Fitting a nanobody to a strand edge of a DUF2513 protein

An exposed strand edge poses a mixed chemical problem: its backbone offers hydrogen bonds, while the charged and greasy side chains around it each need a different partner. Here that edge belongs to a DUF2513 domain-containing protein from Latilactobacillus. All structures and binding outcomes below are computed, and none has been measured.

Target: MKLNHDCVRDVLLEIESFPLRDFPLQLADLKKTPDQYSLEDTVYSLQQLMDAGYITGTCKMDFAGNYMLIIRTITWEGNKFLDNIRNPKIWSETTTTVAKKVGNASLNILSSVASKLITSSLGL

Starting nanobody: QVQLVESGGGSVQAGGSLRLSCAASGNIGSIGIIGWFRQAPGKEREGVAALDFDDDYAYYADSVKGRFTVSLDNAKNTVYLQMNSLKPEDTALYYCAAILRGPYIVLGDESYYAYWGQGTQVTVSA

Predicted complex (target, then binder):
């Protein structure tokens, strides 16, 4: 299955929008991302975010084949990733640059490109 | 290493109750889930119930929902399967099994379970 980077960004932003007292979140608590991208893309994005160490949680398939997914936290590394890709102009420039130059890249490369665009805009 | 020992099996009449125990020993801190499976004569082994230790969530197969309950005695490192309103179709060899902690798990897929008990027989008479 191909990872949708816009879905990854948008699901992480949705998770951040919840107050601390609402955690841990369940998949059913996420209303926006599955509606916009599909349940399957949303679950895959969450699995990849967990594998990358950007969020903590579990993804389980129950005895009936339903996804049961718990999101506990956004990690320190997840917050760094999110801060690099949060700005829509930076994100659009990041994804366009990667598409033009190499076609596709991993999440950590996308984060690095976004970070460089941010530091360039600041004169660093 | 983890060791799992089931107990509490026996014979009861339809409508009766039994409580199975799954006592865990060894490196129990690595366990994320204890699941219960059963194998009836001439059938494939099937998942029945599971308890996730990190989420405190219990999961049940549709065939046992509302009749079976899983619980944990943390002091004894023992998971219980309370079986109420037993039916002859519940007759099986019952196993507990453990999944080590991980981010992606299929509860009904035996390949995720690293450790298995020897089984305890449950027989339900009409």
């Amino acid at each position: 299955m191909k990872l949708n980077h816009d879905c990854v960004r948008d699901v992480l932003l949705e998770i951040e929008s919840f107050p601390l007292r609402d955690f841990p979140l369940q998949l059913a608590d996420l209303k926006k991302t599955p509606d916009q991208y599909s349940l399957e893309d949303t679950v895959y994005s969450l699995q990849q975010l967990m594998d990358a160490g950007y969020i903590t949680g579990t993804c389980k398939m129950d005895f009936a084949g339903n996804y049961m997914l718990i999101i506990r936290t956004i990690t320190w590394e997840g917050n760094k990733f999110l801060d690099n890709i949060r700005n829509p102009k930076i994100w659009s420039e990041t994804t366009t640059t990667v598409a033009k130059k190499v076609g596709n890249a991993s999440l950590n490369i996308l984060s690095s490109v976004a970070s460089k665009l941010i530091t360039s805009s600041l004169g660093l | 290493q983890v060791q799992l020992v089931e107990s509490g099996g026996g014979s009861v009449q339809a409508g009766g109750s039994l409580r199975l125990s799954c006592a865990a020993s060894g490196n129990i801190g690595s366990i994320g889930i204890i699941g219960w499976f059963r194998q009836a004569p001439g059938k494939e082994r099937e998942g029945v119930a599971a308890l996730d230790f990190d989420d405190d969530y219990a999961y049940y197969a549709d065939s046992v929902k509302g009749r079976f309950t899983v619980s944990l005695d943390n002091a004894k490192n023992t998971v219980y399967l309370q079986m109420n309103s037993l039916k002859p179709e519940d007759t099986a060899l019952y196993y507990c099994a453990a999944i080590l902690r991980g981010p992606y798990i299929v509860l009904g897929d035996e390949s995720y379970y690293a450790y298995w008990g020897q089984g305890t027989q449950v027989t339900v008479s009409a």

Numbering runs sequentially along each chain, without an antibody scheme. The site comprises the target's strand from Cys59 to Asp62, neighbouring Met68, a loop bearing Phe63, and helical Gln47, Met50 and Asp51. Each candidate is compared with the incumbent, the best design so far, initially the starting nanobody.

The first candidate carries p.Asp52Tyr and p.Asp55Tyr in CDR2. Its predicted hold on the target is far looser than the incumbent's. Both aspartates form salt bridges with target Lys60, which neutral tyrosines cannot do. The lost charge pairing may explain why no reliable pose emerges.

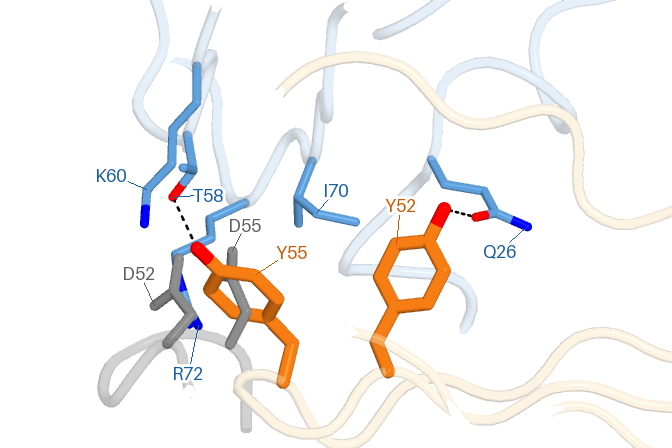
Binder mutations p.Asp52Tyr and p.Asp55Tyr near target Lys60 and Arg72, with old side chains gray, new ones orange and target residues blue. In every panel, a dashed line is a polar contact in that particular model; the text goes by what most predictions agree on, which may be fewer bonds.

Modelling p.Tyr59Gln in CDR2 with p.Ile105Asp in CDR3 suggests much poorer binding. In the incumbent, binder Tyr59 lies against target Lys60, Asp62, Phe63 and Met68, while Ile105 rests on Lys60 and makes backbone hydrogen bonds with the strand. The candidate's placement is uncertain, but both mutations sacrifice nonpolar surface, a plausible cost.

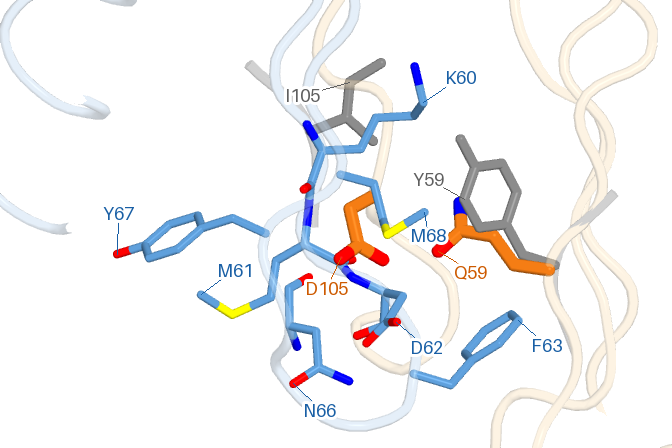
Mutations p.Tyr59Gln and p.Ile105Asp, overlaid on the earlier pose beside target Lys60, Phe63 and Met68.

Combining p.Asp55Asn in CDR2 with p.Gly108Leu in CDR3 brings a large predicted loss of affinity. Asparagine keeps the shape of binder Asp55 but removes the charge facing target Lys60. Leucine adds bulk where glycine only grazes target Phe63. With no dependable pose, either could be responsible.

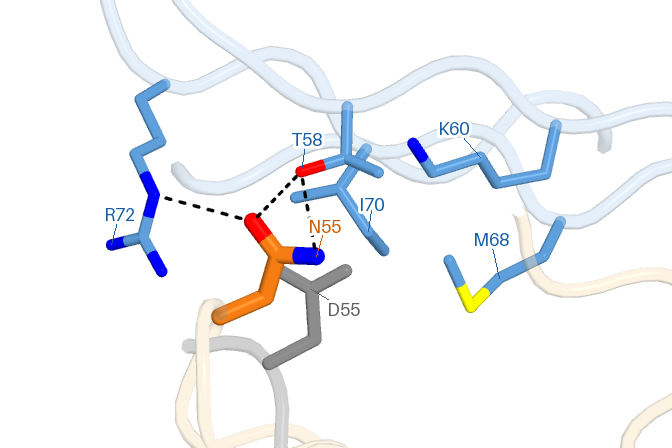
Mutation p.Asp55Asn near target Thr58, Lys60 and Arg72.

With p.Tyr104His and p.Gly108Ala, both in CDR3, the modelled grip tightens. Histidine keeps tyrosine's packing against target Gln47 and Cys59, and alanine still only brushes Phe63. Binder Ile33 gains contact with target Lys60 as Ile105 loses it, and binder Tyr57 reaches target Met68. These shifts do not clearly explain the gain or credit either mutation. Both enter the incumbent.

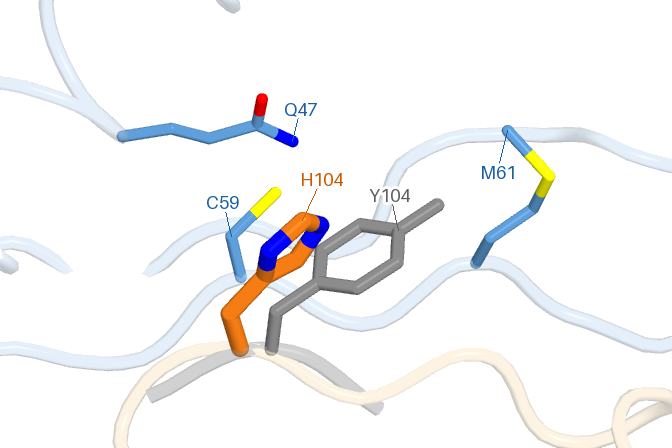
Mutation p.Tyr104His beside target Gln47, Cys59 and Met61.

With p.Gly102Arg and p.Ile105Pro applied in CDR3, binding is predicted to be enhanced. The arginine finds no lasting partner. Proline packs against target Lys60 and keeps the backbone hydrogen bond to Met61, but, lacking an amide hydrogen, gives up the one to Cys59. Binder Pro103 also loses its bond to target Cys59, and the recent Ile33 and Tyr57 contacts disappear.

In exchange, binder His104 hydrogen-bonds to the backbone of target Gln47 and meets Met50, while binder Ala108 settles on target Phe63. Proline may hold the loop in a shape that suits the helix, though its effect is not isolated. This candidate becomes the incumbent.

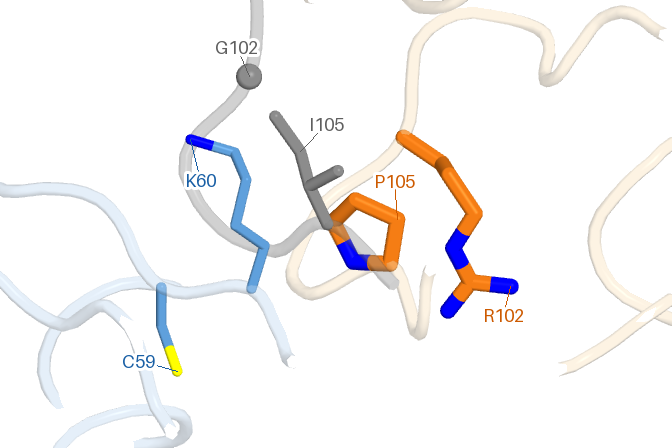
Mutations p.Gly102Arg and p.Ile105Pro with target Cys59 and Lys60.

According to the model, p.His104Lys with p.Val106Tyr in CDR3 likely diminishes binding greatly. The incumbent's His104 hydrogen-bonds to target Asp51 as well as Gln47, and its Val106 sits against target Met61. Flexible lysine may be a poor stand-in for the ring despite the nearby acid, or tyrosine may crowd the methionine. No trustworthy pose is available to decide.

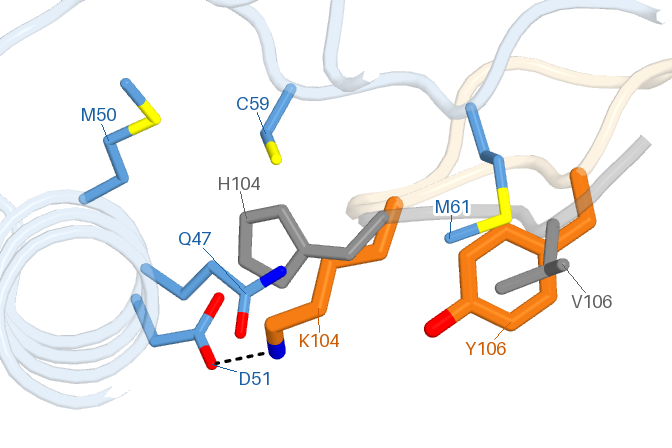
Mutations p.His104Lys and p.Val106Tyr near target Gln47, Asp51 and Met61.

Against the incumbent, a candidate with p.Asp52Glu and p.Asp55Lys in CDR2 has a far looser predicted hold. Glutamate preserves the salt bridge to target Lys60 and packs against it. The new lysine, however, forfeits its position's bridge and lies near target Arg72, while binder Leu107 loses contact with target Asp62. Charge reversal seems the likelier culprit.

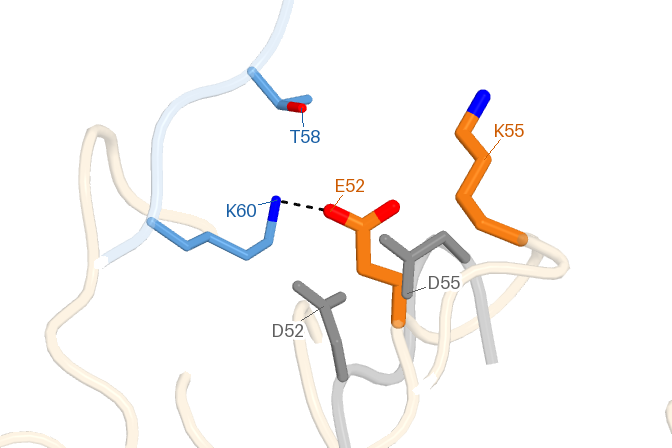
Mutations p.Asp52Glu and p.Asp55Lys beside target Thr58 and Lys60.

Evaluating p.Asp52Phe in CDR2 with p.His104Phe in CDR3 suggests much poorer binding. Phenylalanine can neither form a salt bridge with target Lys60 nor replace histidine's hydrogen bonds to target Gln47 and Asp51. Removing polar anchors at both places may be why the model cannot place this candidate confidently.

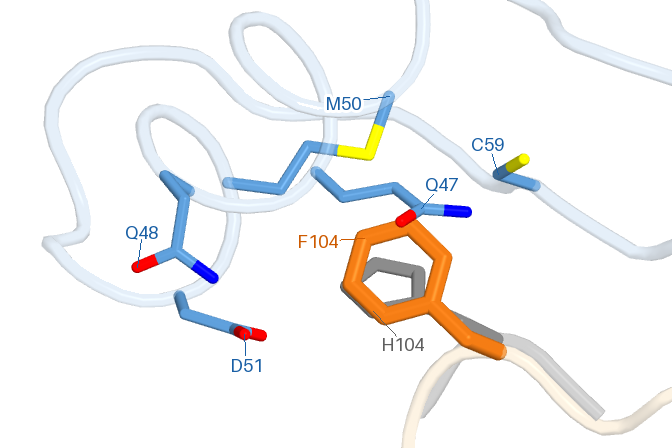
Mutation p.His104Phe, overlaid on the earlier pose near target Gln47, Met50 and Asp51.

The pairing of p.Asp55Tyr in CDR2 and p.Leu107Tyr in CDR3 gives a large predicted affinity loss. Target Lys60 again loses an acidic partner. Binder Leu107 bonds through its backbone to target Met61 and nestles against Asp62 and Phe63, where a broader ring might not fit. The resulting pose is too uncertain to tell.

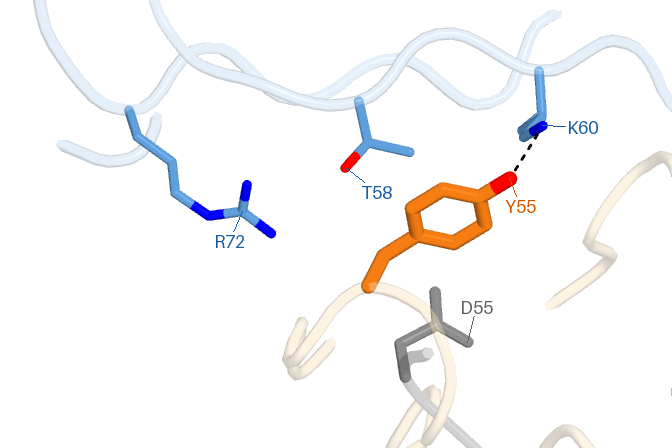
Mutation p.Asp55Tyr near target Thr58, Lys60 and Arg72.

With p.Ala50Ser and p.Tyr59Phe in CDR2, the computed grip loosens sharply, and no reliable pose remains. Serine puts a hydroxyl where alanine touches the greasy ring of target Phe63. Phenylalanine removes the hydroxyl of binder Tyr59, a residue that can hydrogen-bond to target Lys60. Even small polarity changes may matter here, though their effects are not separated.

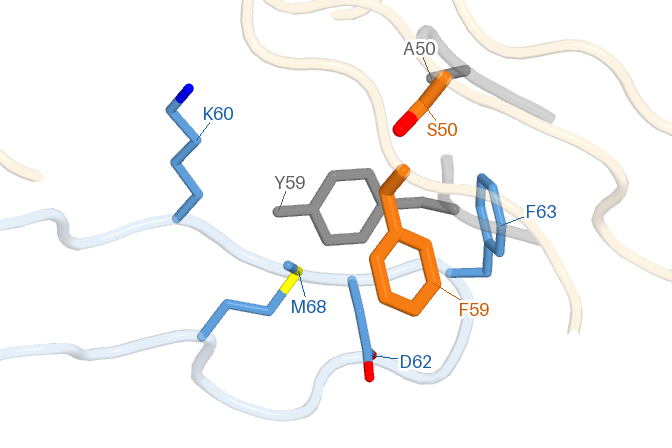
Mutations p.Ala50Ser and p.Tyr59Phe by target Lys60, Phe63 and Met68.

With p.Pro103Val and p.Leu107Tyr applied in CDR3, predicted binding is greatly reduced. Binder Pro103 only skims target Asp51 but may shape the loop. Tyrosine again displaces the leucine lying against target Asp62 and Phe63. No convincing pose results, which adds to the suspicion of this tyrosine without testing it alone.

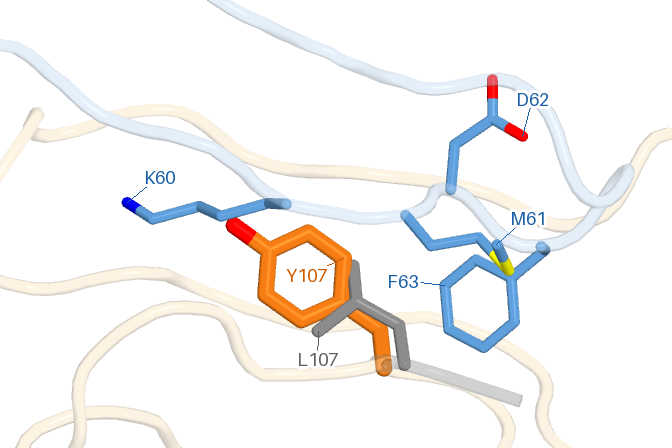
Mutation p.Leu107Tyr beside target Met61, Asp62 and Phe63.

The model indicates that p.Tyr59Trp in CDR2 with p.Val106Leu in CDR3 likely weakens binding severely. Both enlarge side chains already in contact, binder Tyr59 with the target patch around Phe63 and Met68, and binder Val106 with target Met61. A poor fit is plausible, but the candidate's position is unresolved.

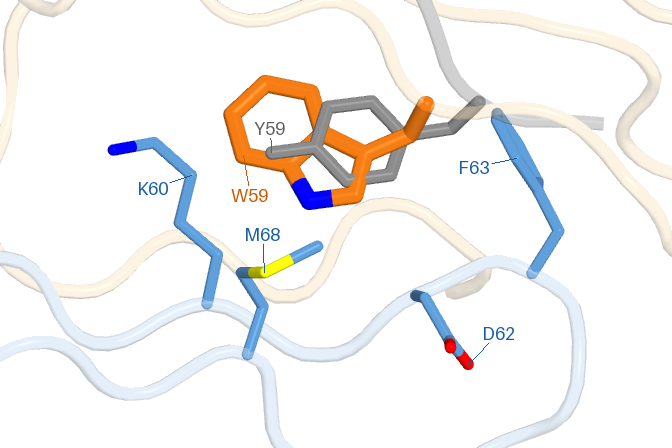
Mutation p.Tyr59Trp near target Asp62, Phe63 and Met68.

Judged against the incumbent, p.Ala50Tyr with p.Tyr59Trp in CDR2 leaves the predicted hold far looser. Both original residues touch target Phe63, so the larger rings may compete for the space it occupies. There is no credible pose to confirm this.

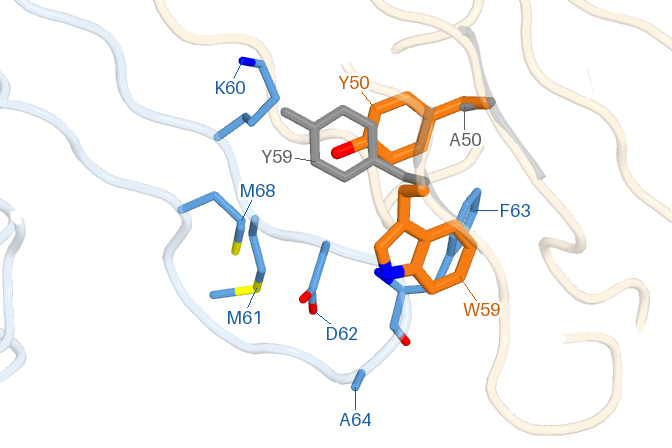
Mutations p.Ala50Tyr and p.Tyr59Trp, overlaid on the earlier pose around target Phe63, Ala64 and Met68.

Modelling p.Gly32Ser in CDR1 with p.Tyr57Val in CDR2 suggests better binding. Neither position touches the target consistently, before or after. Binder His104 picks up packing against target Cys59, so the effect may be indirect, but the contacts explain little. Both mutations join the incumbent.

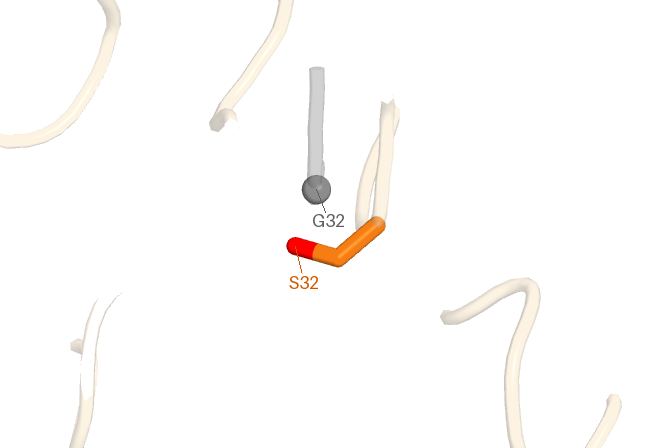
Mutation p.Gly32Ser, with no target residue near enough to be drawn.

Introducing p.His104Phe and p.Pro105Ile in CDR3 yields a large predicted loss of affinity. Isoleucine restores backbone hydrogen bonds from binder positions 103 and 105 to target Cys59. Phenylalanine still packs against target Gln47 and Cys59 but loses Met50 and the hydrogen bonds to Gln47 and Asp51. Binder Tyr59 also loses its hydrogen bond to target Lys60. Fuller strand pairing apparently cannot compensate, and the incumbent stands.

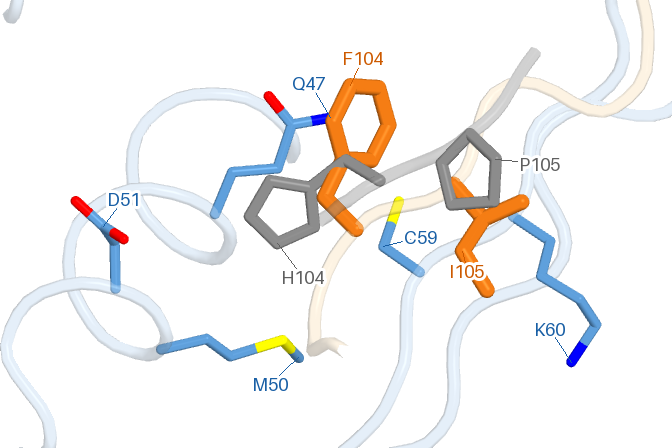
Mutations p.His104Phe and p.Pro105Ile with target Gln47, Asp51, Cys59 and Lys60.

The best design overall therefore carries p.Gly32Ser, p.Tyr57Val, p.Gly102Arg, p.Tyr104His, p.Ile105Pro and p.Gly108Ala. It is predicted to bind far better than the start, with a confidently modelled interface.

Final nanobody: QVQLVESGGGSVQAGGSLRLSCAASGNIGSISIIGWFRQAPGKEREGVAALDFDDDVAYYADSVKGRFTVSLDNAKNTVYLQMNSLKPEDTALYYCAAILRRPHPVLADESYYAYWGQGTQVTVSA

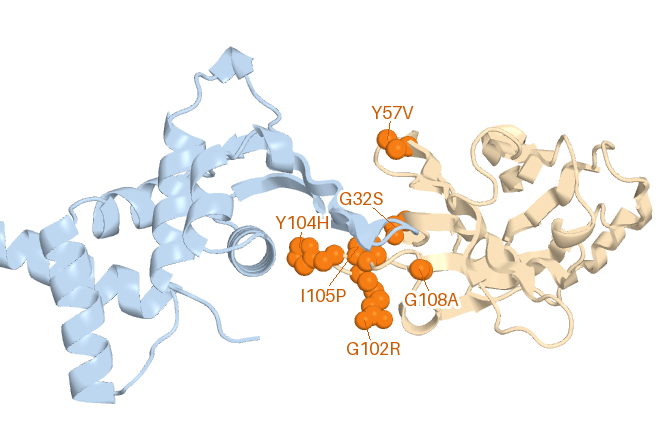
The final complex, with the target pale blue, the binder pale orange and side chains differing from the start as orange spheres.

For this target, the predictions favor acids at binder positions 52 and 55 facing target Lys60, and tyrosine at binder position 59 to pack against Lys60, Asp62, Phe63 and Met68. They favor histidine at binder position 104, whose polar ring engages the target helix. Binder Pro105, Val106 and Leu107 supply modest nonpolar side chains along the strand, with backbone hydrogen bonds to target Met61, while alanines at binder positions 50 and 108 fit against target Phe63.

Since mutations come in pairs, these preferences remain inferences. The predictions argue against neutralizing or reversing the acids, adding bulk around target Met61 and Phe63, and trading the histidine's hydrogen bonds for extra strand pairing.